The target was UPF0235 protein KKA62_03915, from the DPANN group; the chain used may be one domain of it.

Target sequence: MNKDINVNNHMNINNYIINNLIKIKVVPNSKKTELKEENNRLKLHLQAVPDKGKANQALVKFFKKEYNLNVEIKSGKTSREKILKIWE

Starting minibinder, 90 residues: DLMKMMIFEAFVRILSKLYPEGHPNRTEAIDILREQIEEGFSDEELIQTAAMLLSLVLTPKGYEEFGYSEDDDVDYQALVEKEVKKLLNQ

Folding the sequences together gives this model.
Amino acid sequence: MNKDINVNNHMNINNYIINNLIKIKVVPNSKKTELKEENNRLKLHLQAVPDKGKANQALVKFFKKEYNLNVEIKSGKTSREKILKIWE
Amino acid sequence: DLMKMMIFEAFVRILSKLYPEGHPNRTEAIDILREQIEEGFSDEELIQTAAMLLSLVLTPKGYEEFGYSEDDDVDYQALVEKEVKKLLNQ
């Protein structure tokens, strides 16, 4: 994949994209929604919502807003470890 | 395509040692790999996807099953390739 994700103040995530898939870990109950790299892993800190369906919606909205990526959760809908598929 | 079917079967065999049929971790992972085969990804790309999926689903018991300790950096691609090799040697 030759996509260069280039946004202001945002980490470049191209090295984490494998065959249009991204593995992330969600860290809930954060003060600010932001994507961080830790130990060569992507962690998405989310401002908490009380239910996993709303958290999943916030995740999708975050990637669209901050990276202009349309993502679908393909694995881990009820888990903090998730696989997302990028579809443009 | 014989090699892609071997990669898929190897992946299913690995997951069956970790999870019973119907478990979400197994079903979701298998569905992702099947979809990528249908989308036409190369053999190397499919092995990369399988390795990524294993990195999410491998359990402590699975570490021991494949000869790793909890302190090891697991080489998930090598696990997939080893199982593919077993199938090719049948």

The site spanned target strands carrying Leu21, Ile83, Glu81 and several lysines, along with loops containing Ile18, Asn19 and Arg80. The starting binder met it mainly through helices 2 and 3. All structures and outcomes here were predicted by computation, and none was measured. Each mutant was compared with its parent, the best design up to that point.

## Mutant 1: positions 28 and 45

With p.Glu28Asp + p.Glu45Gln, the modelled interface improved. In helix 2, the shorter Asp28 still rested against target Ser75 but gave up the hydrogen bonds to Ser75 and the Gly76 backbone. In helix 3, Gln45 kept both its packing and its backbone hydrogen bond with target Asn19. These contacts did not explain the gain, and neither replacement could be credited alone. This mutant became the parent.

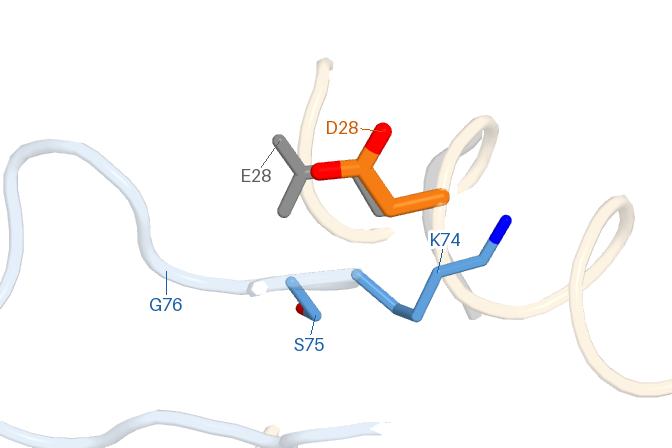
Binder p.Glu28Asp beside target Lys74, Ser75 and Gly76, with the old side chain gray, the new one orange and target residues blue. In every panel, a dashed line is a polar contact in that particular model; the text goes by what most predictions agree on, which may be fewer bonds.

## Mutant 2: positions 45 and 56

The predicted effect of p.Gln45Val + p.Leu56Met was strongly negative. In the parent, Gln45 lay against target Asn19, and Leu56, also in helix 3, against Lys23, Glu81 and Ile83. The mutant could not be placed reliably on the target, so its contacts were unknown. Valine suits helices poorly and methionine reaches farther than leucine; either might have disturbed the fit.

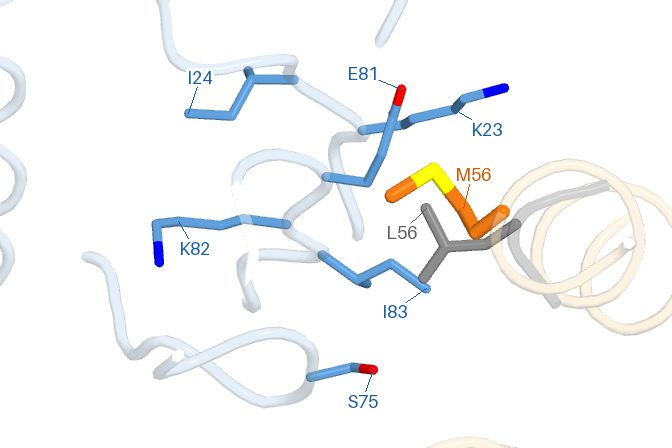
Binder p.Leu56Met near target Lys23, Glu81 and Ile83.

## Mutant 3: positions 39 and 45

By the model, p.Glu39Asp + p.Gln45Asn was less likely to bind. Asn45 preserved the contacts with target Asn19, whereas Asp39 in helix 2 lost the salt bridge that glutamate had made with target Lys85. Aspartate has the same charge but is one carbon shorter, so insufficient reach was a plausible cause.

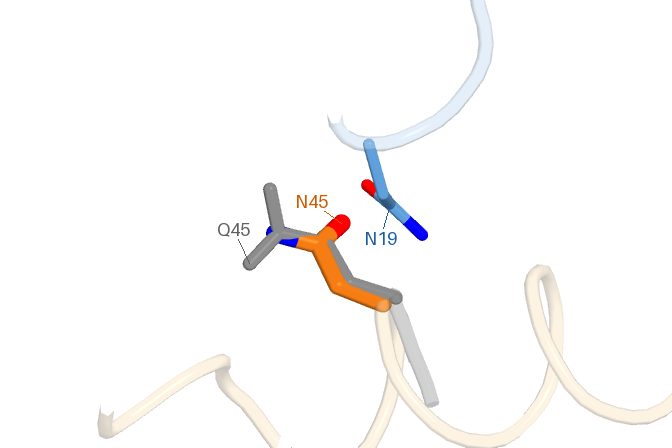
Binder p.Gln45Asn next to target Asn19.

## Mutant 4: positions 41 and 48

After p.Phe41Ile + p.Gln48Ile, the modelled interface deteriorated sharply. Phe41, in the loop between helices 2 and 3, had leaned on target Asn19, while Gln48 in helix 3 had only grazed Ile18 and Asn19. No trustworthy binding arrangement emerged. Replacing a flat ring and a polar amide with branched hydrocarbons may have suited this polar target loop badly.

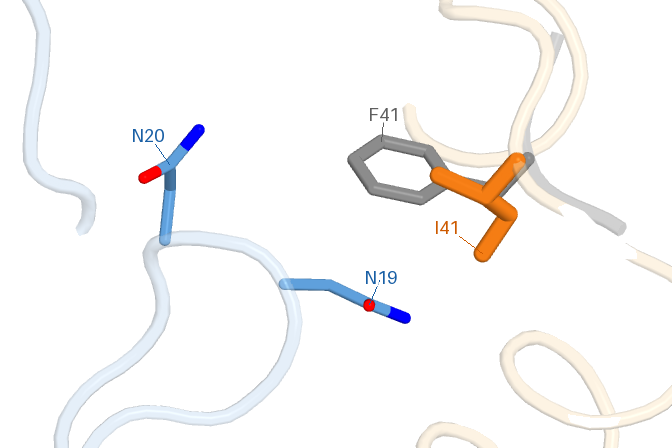
Binder p.Phe41Ile with target Asn19 and Asn20.

## Mutant 5: position 52

The single replacement p.Met52Lys was far inferior by the score. Met52 in helix 3 had nestled among target Ile18, Leu21, Ile22, Lys23 and Ile83, a largely hydrophobic patch. With lysine, the model found no convincing placement for the binder. Burying a positive charge there, beside the target's own Lys23, was probably costly.

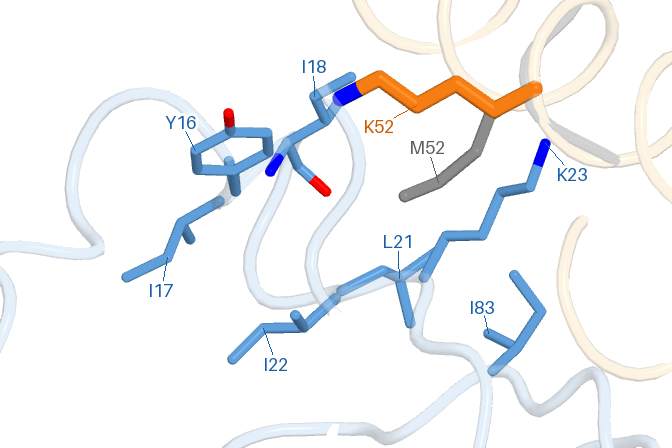
Binder p.Met52Lys, overlaid on the parent's pose, among target Ile18, Leu21, Ile22, Lys23 and Ile83.

## Mutant 6: positions 36 and 39

Combining p.Gln36Asn + p.Glu39Val had a large negative predicted effect. Gln36 in helix 2 had hydrogen-bonded to the backbone of target Asn19, but the shorter asparagine merely brushed Asn19 and Leu21. Uncharged Val39 could not maintain the salt bridge to target Lys85. Both losses may have contributed.

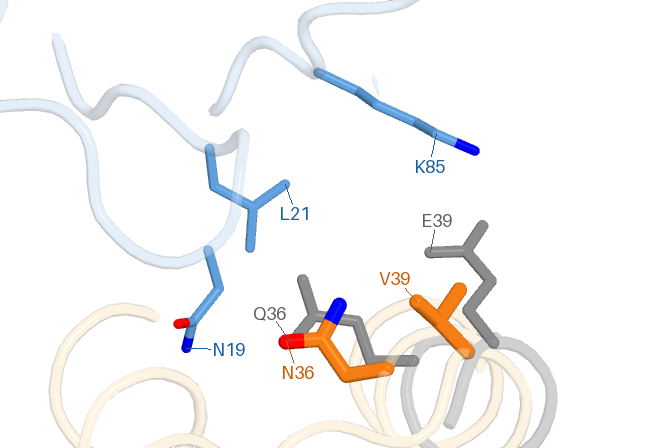
Binder p.Gln36Asn + p.Glu39Val near target Asn19, Leu21 and Lys85.

## Mutant 7: position 76

The predicted effect of p.Tyr76Lys was essentially neutral. Neither tyrosine nor lysine at this helix 4 position touched the target consistently, which probably explained why so different a side chain mattered so little. The parent was retained.

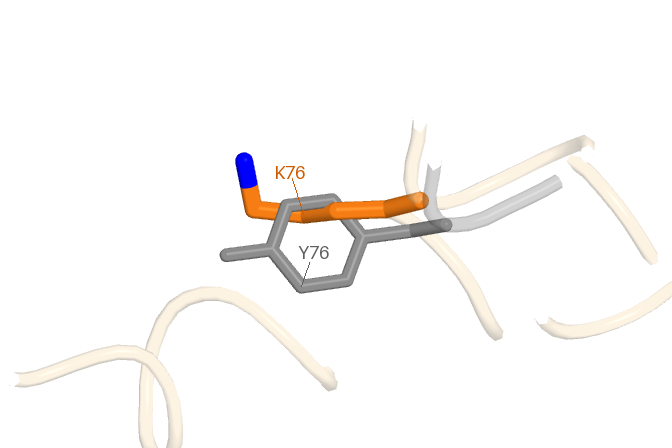
Binder p.Tyr76Lys, with no target residue close enough to draw.

## Mutant 8: position 56

With p.Leu56Ala, the design was more likely to bind, by the model. Alanine stayed against target Lys23 and Ile83 but no longer reached Glu81, and binder Ile32 regained its starting contact with target Ile83. A small side chain, and one that favors helices, may have let the binder settle more comfortably on the strands. This mutant became the parent.

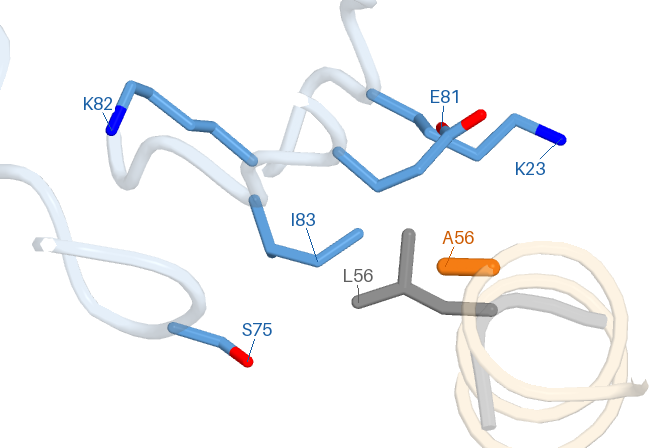
Binder p.Leu56Ala facing target Lys23, Glu81 and Ile83.

## Mutant 9: position 52

The modelled interface deteriorated greatly with p.Met52Ala. Alanine kept contact with target Ile18 but lost Leu21, Ile22, Lys23 and Ile83. Since no charge was introduced this time, the result suggested that the patch needed filling by a long, nonpolar side chain.

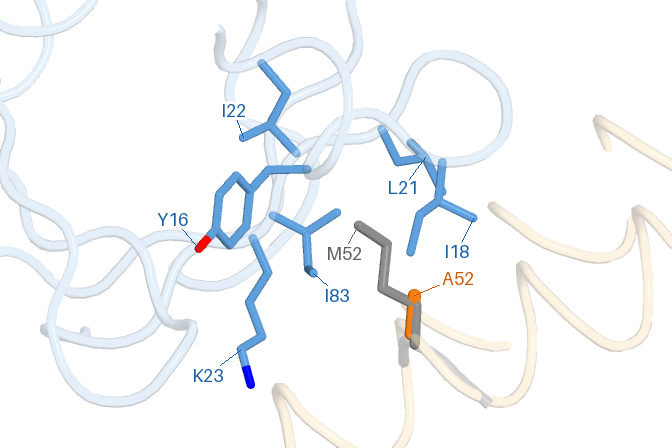
Binder p.Met52Ala amid target Ile18, Leu21, Ile22, Lys23 and Ile83.

## Mutant 10: positions 35 and 55

The pair p.Glu35Leu + p.Ser55Asp was inferior by the score. In helix 3, Asp55 replaced serine's hydrogen bond to target Lys23 with packing on that residue and salt bridges to Lys23 and Arg41. In helix 2, however, Leu35 forfeited the salt bridges to target Lys74 and Lys85 and scarcely met Lys74. That loss may have outweighed the new pairing, although Asp55 was never tested alone.

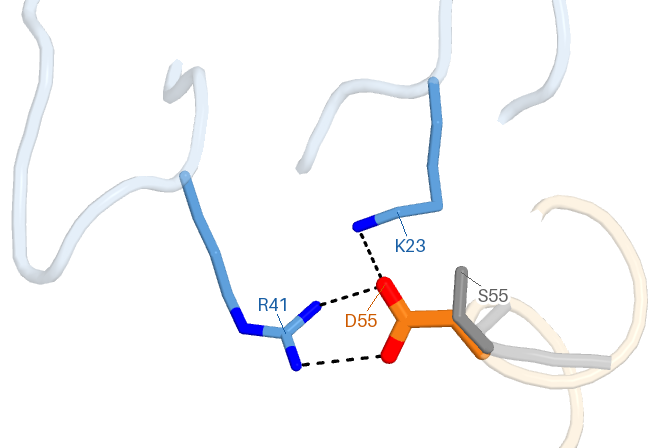
Binder p.Ser55Asp beside target Lys23 and Arg41.

## Mutant 11: positions 41 and 48

For p.Phe41Ile + p.Gln48His, the predicted effect was strongly negative. Ile41 still lay against target Asn19, and His48 only skimmed Ile18. Binder Gln45 lost its packing on Asn19, while binder Gln36 gained a hydrogen bond to Asn19 and contact with Leu21. These shifts hardly explained so large a drop. Ile41 was shared with mutant 4, but both mutants also removed Gln48.

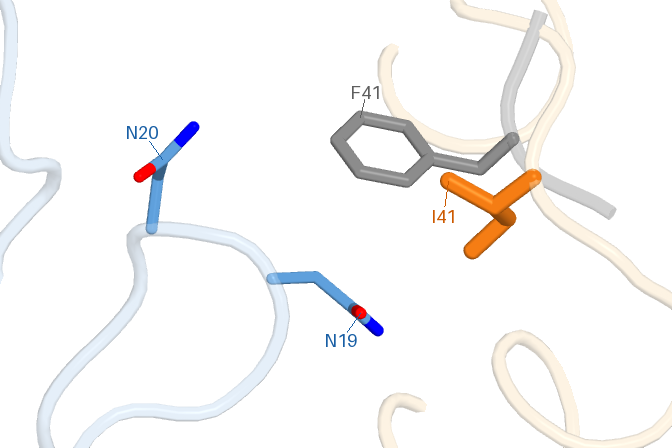
Binder p.Phe41Ile close to target Asn19 and Asn20.

## Mutant 12: positions 32 and 35

The model made p.Ile32Tyr + p.Glu35Asp much less likely to bind. Ile32 in helix 2 had fitted against target Leu21, Lys74 and Ile83, with Glu35 pairing with Lys74 and Lys85. The mutant's position on the target was too uncertain to read contacts from. Tyrosine may have crowded the patch, and aspartate may have fallen short of the lysines.

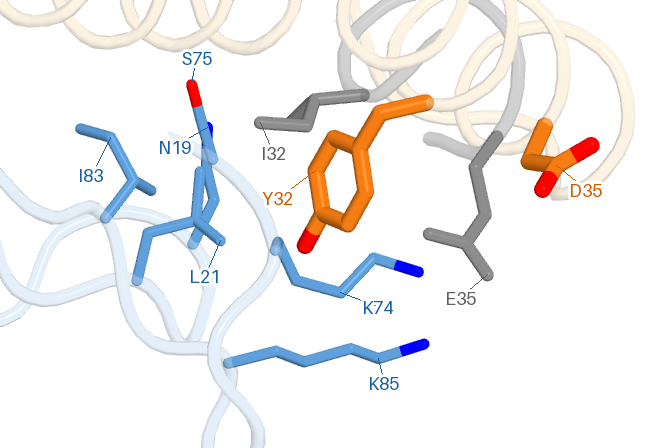
Binder p.Ile32Tyr + p.Glu35Asp near target Leu21, Lys74, Ile83 and Lys85.

## Mutant 13: positions 28 and 41

With p.Asp28Asn + p.Phe41Trp, the modelled interface deteriorated. Asn28 all but left target Ser75, while Trp41 kept the contact with Asn19. As in mutant 11, binder Gln45 stopped packing on Asn19, and binder Gln36 gained a hydrogen bond to it and contact with Leu21. The recurrence suggested that phenylalanine helped arrange its neighbors around the target loop, though losing the charge at position 28 could also have mattered.

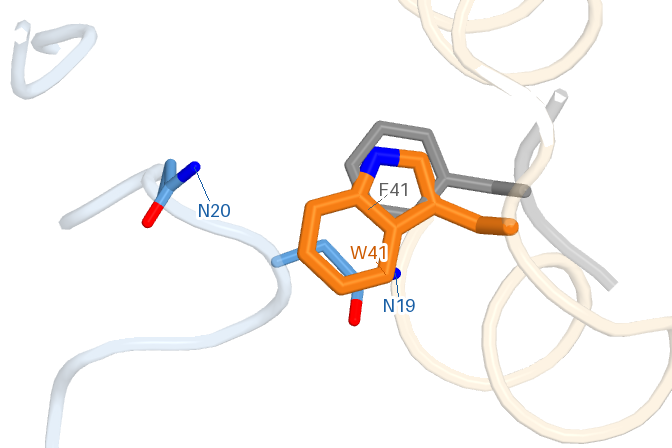
Binder p.Phe41Trp alongside target Asn19 and Asn20.

## Mutant 14: position 36

On its own, p.Gln36Thr had a negative predicted effect. Threonine lost the hydrogen bond to the backbone of target Asn19 and made only glancing contact with Leu21. Like asparagine earlier, it was polar but apparently too short to span the gap.

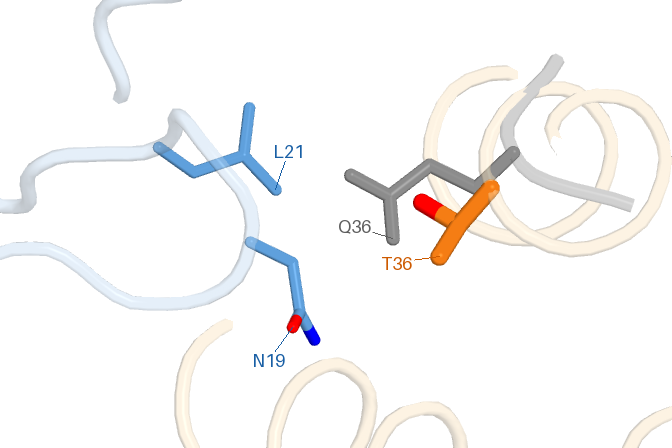
Binder p.Gln36Thr near target Asn19 and Leu21.

## Mutant 15: positions 28 and 52

By the score, p.Asp28Leu + p.Met52Ile was markedly inferior. Leu28 lay against target Lys74 as well as Ser75, but Ile52 retained only Ile18, and binder Leu53 came away from target Ile83. The resemblance to the alanine mutant pointed toward position 52, without isolating it. Isoleucine, though hydrophobic, probably lacked methionine's reach and flexibility.

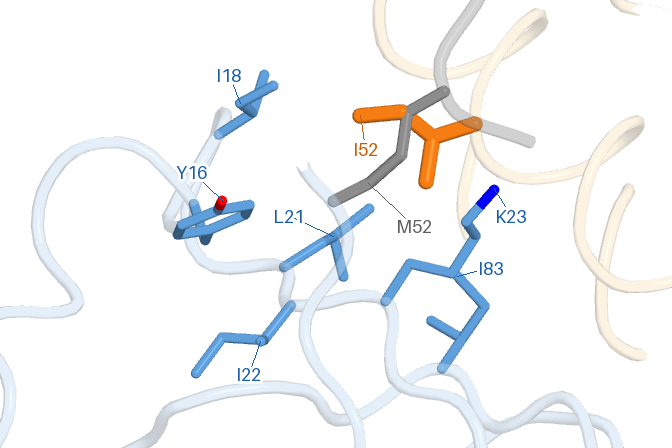
Binder p.Met52Ile among target Ile18, Leu21, Ile22, Lys23 and Ile83.

## Mutant 16: positions 60 and 83

The predicted effect of p.Pro60Leu + p.Glu83Met was positive. Leu60 in helix 3 packed against target Glu81, where proline had made no lasting contact; binder position 83 in helix 4 stayed clear of the target. Binder Tyr63 now hydrogen-bonded to target Lys25 and Glu81 and rested on the latter. Meanwhile, binder Ile32 and Leu53 left target Ile83, and Met52 left Ile22.

Removing proline may have reshaped the end of helix 3 and brought Tyr63 into play, but the replacements were not tested separately. This mutant became the parent.

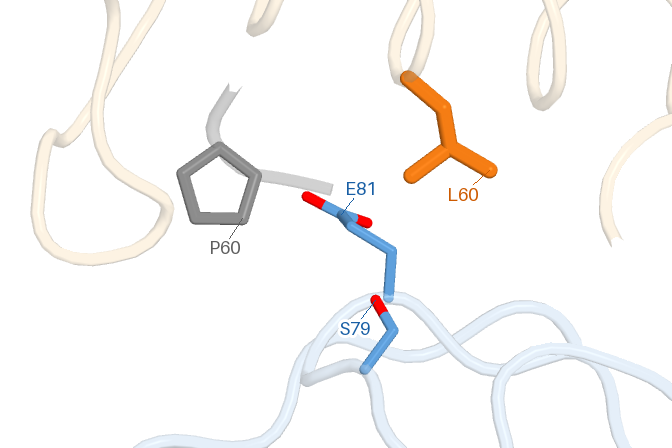
Binder p.Pro60Leu near target Ser79 and Glu81, with the old binder overlaid on the new pose.

## Mutant 17: positions 56 and 60

After p.Ala56Glu + p.Leu60Glu, the design was far less likely to bind, by the model. Glu56 extended beyond target Lys23 to Glu81 and Ile83, and Glu60 traded packing on Glu81 for a hydrogen bond to Ser79. Binder Met52 regained target Ile22 and Ser55 regained its bond to Lys23, but Tyr63 lost its hold on Lys25 and Glu81. The added negative charges probably repelled target Glu81, and bulk at position 56 may have compounded this.

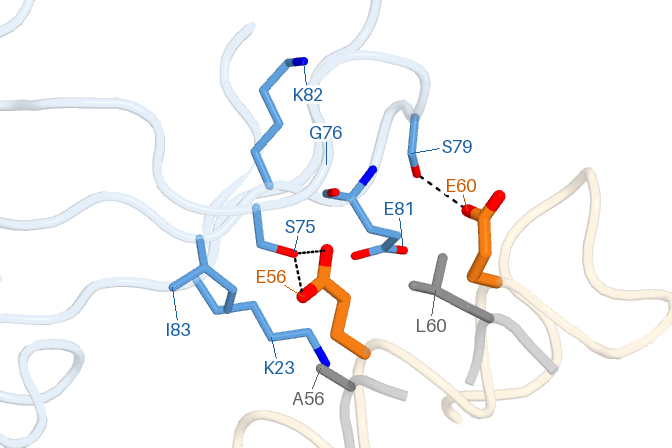
Binder p.Ala56Glu + p.Leu60Glu around target Lys23, Ser79, Glu81 and Ile83.

## The resulting design

The best design was mutant 16, carrying p.Glu28Asp + p.Glu45Gln + p.Leu56Ala + p.Pro60Leu + p.Glu83Met. It was far superior to the start by the score, and its interface was predicted with confidence.

Final sequence: DLMKMMIFEAFVRILSKLYPEGHPNRTDAIDILREQIEEGFSDEQLIQTAAMLLSAVLTLKGYEEFGYSEDDDVDYQALVEKMVKKLLNQ

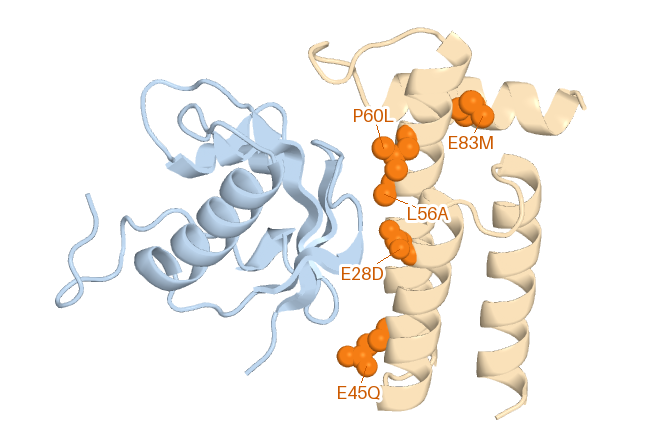
The whole final complex, with the target pale blue, the binder pale orange and side chains that differ from the start as orange spheres.

The final interface also included the binder's acidic loop. Glu70 and Asp72 made backbone hydrogen bonds to target Lys25, and Val74 to Arg41. Glu70 also engaged target Ser79 and Arg80, while Asp71 paired with Arg80, and Asp73 with Arg41 and Lys43. Binder Tyr76, disengaged when it was replaced, now contacted target Arg41 and Glu81.

Overall, the predictions favored a long, flexible, nonpolar Met52 against target Ile18, Leu21 and Ile83, flanked by aliphatic Ile32. They favored enough reach for polar contacts: binder Gln36 to the backbone of target Asn19 and, on evidence from paired replacements, Glu35 and Glu39 to target Lys74 and Lys85. Binder Phe41, Gln45 and Thr49 completed the grip on Asn19. Along helix 3, the preference was for a small Ala56, with nonpolar Leu60 and hydrogen-bonding Tyr63 beside target Glu81. The changes to avoid, by these predictions, were charging or shortening position 52, shortening the long polar side chains of helix 2, replacing Phe41, and putting acids at positions 56 and 60, even on a site so rich in lysine.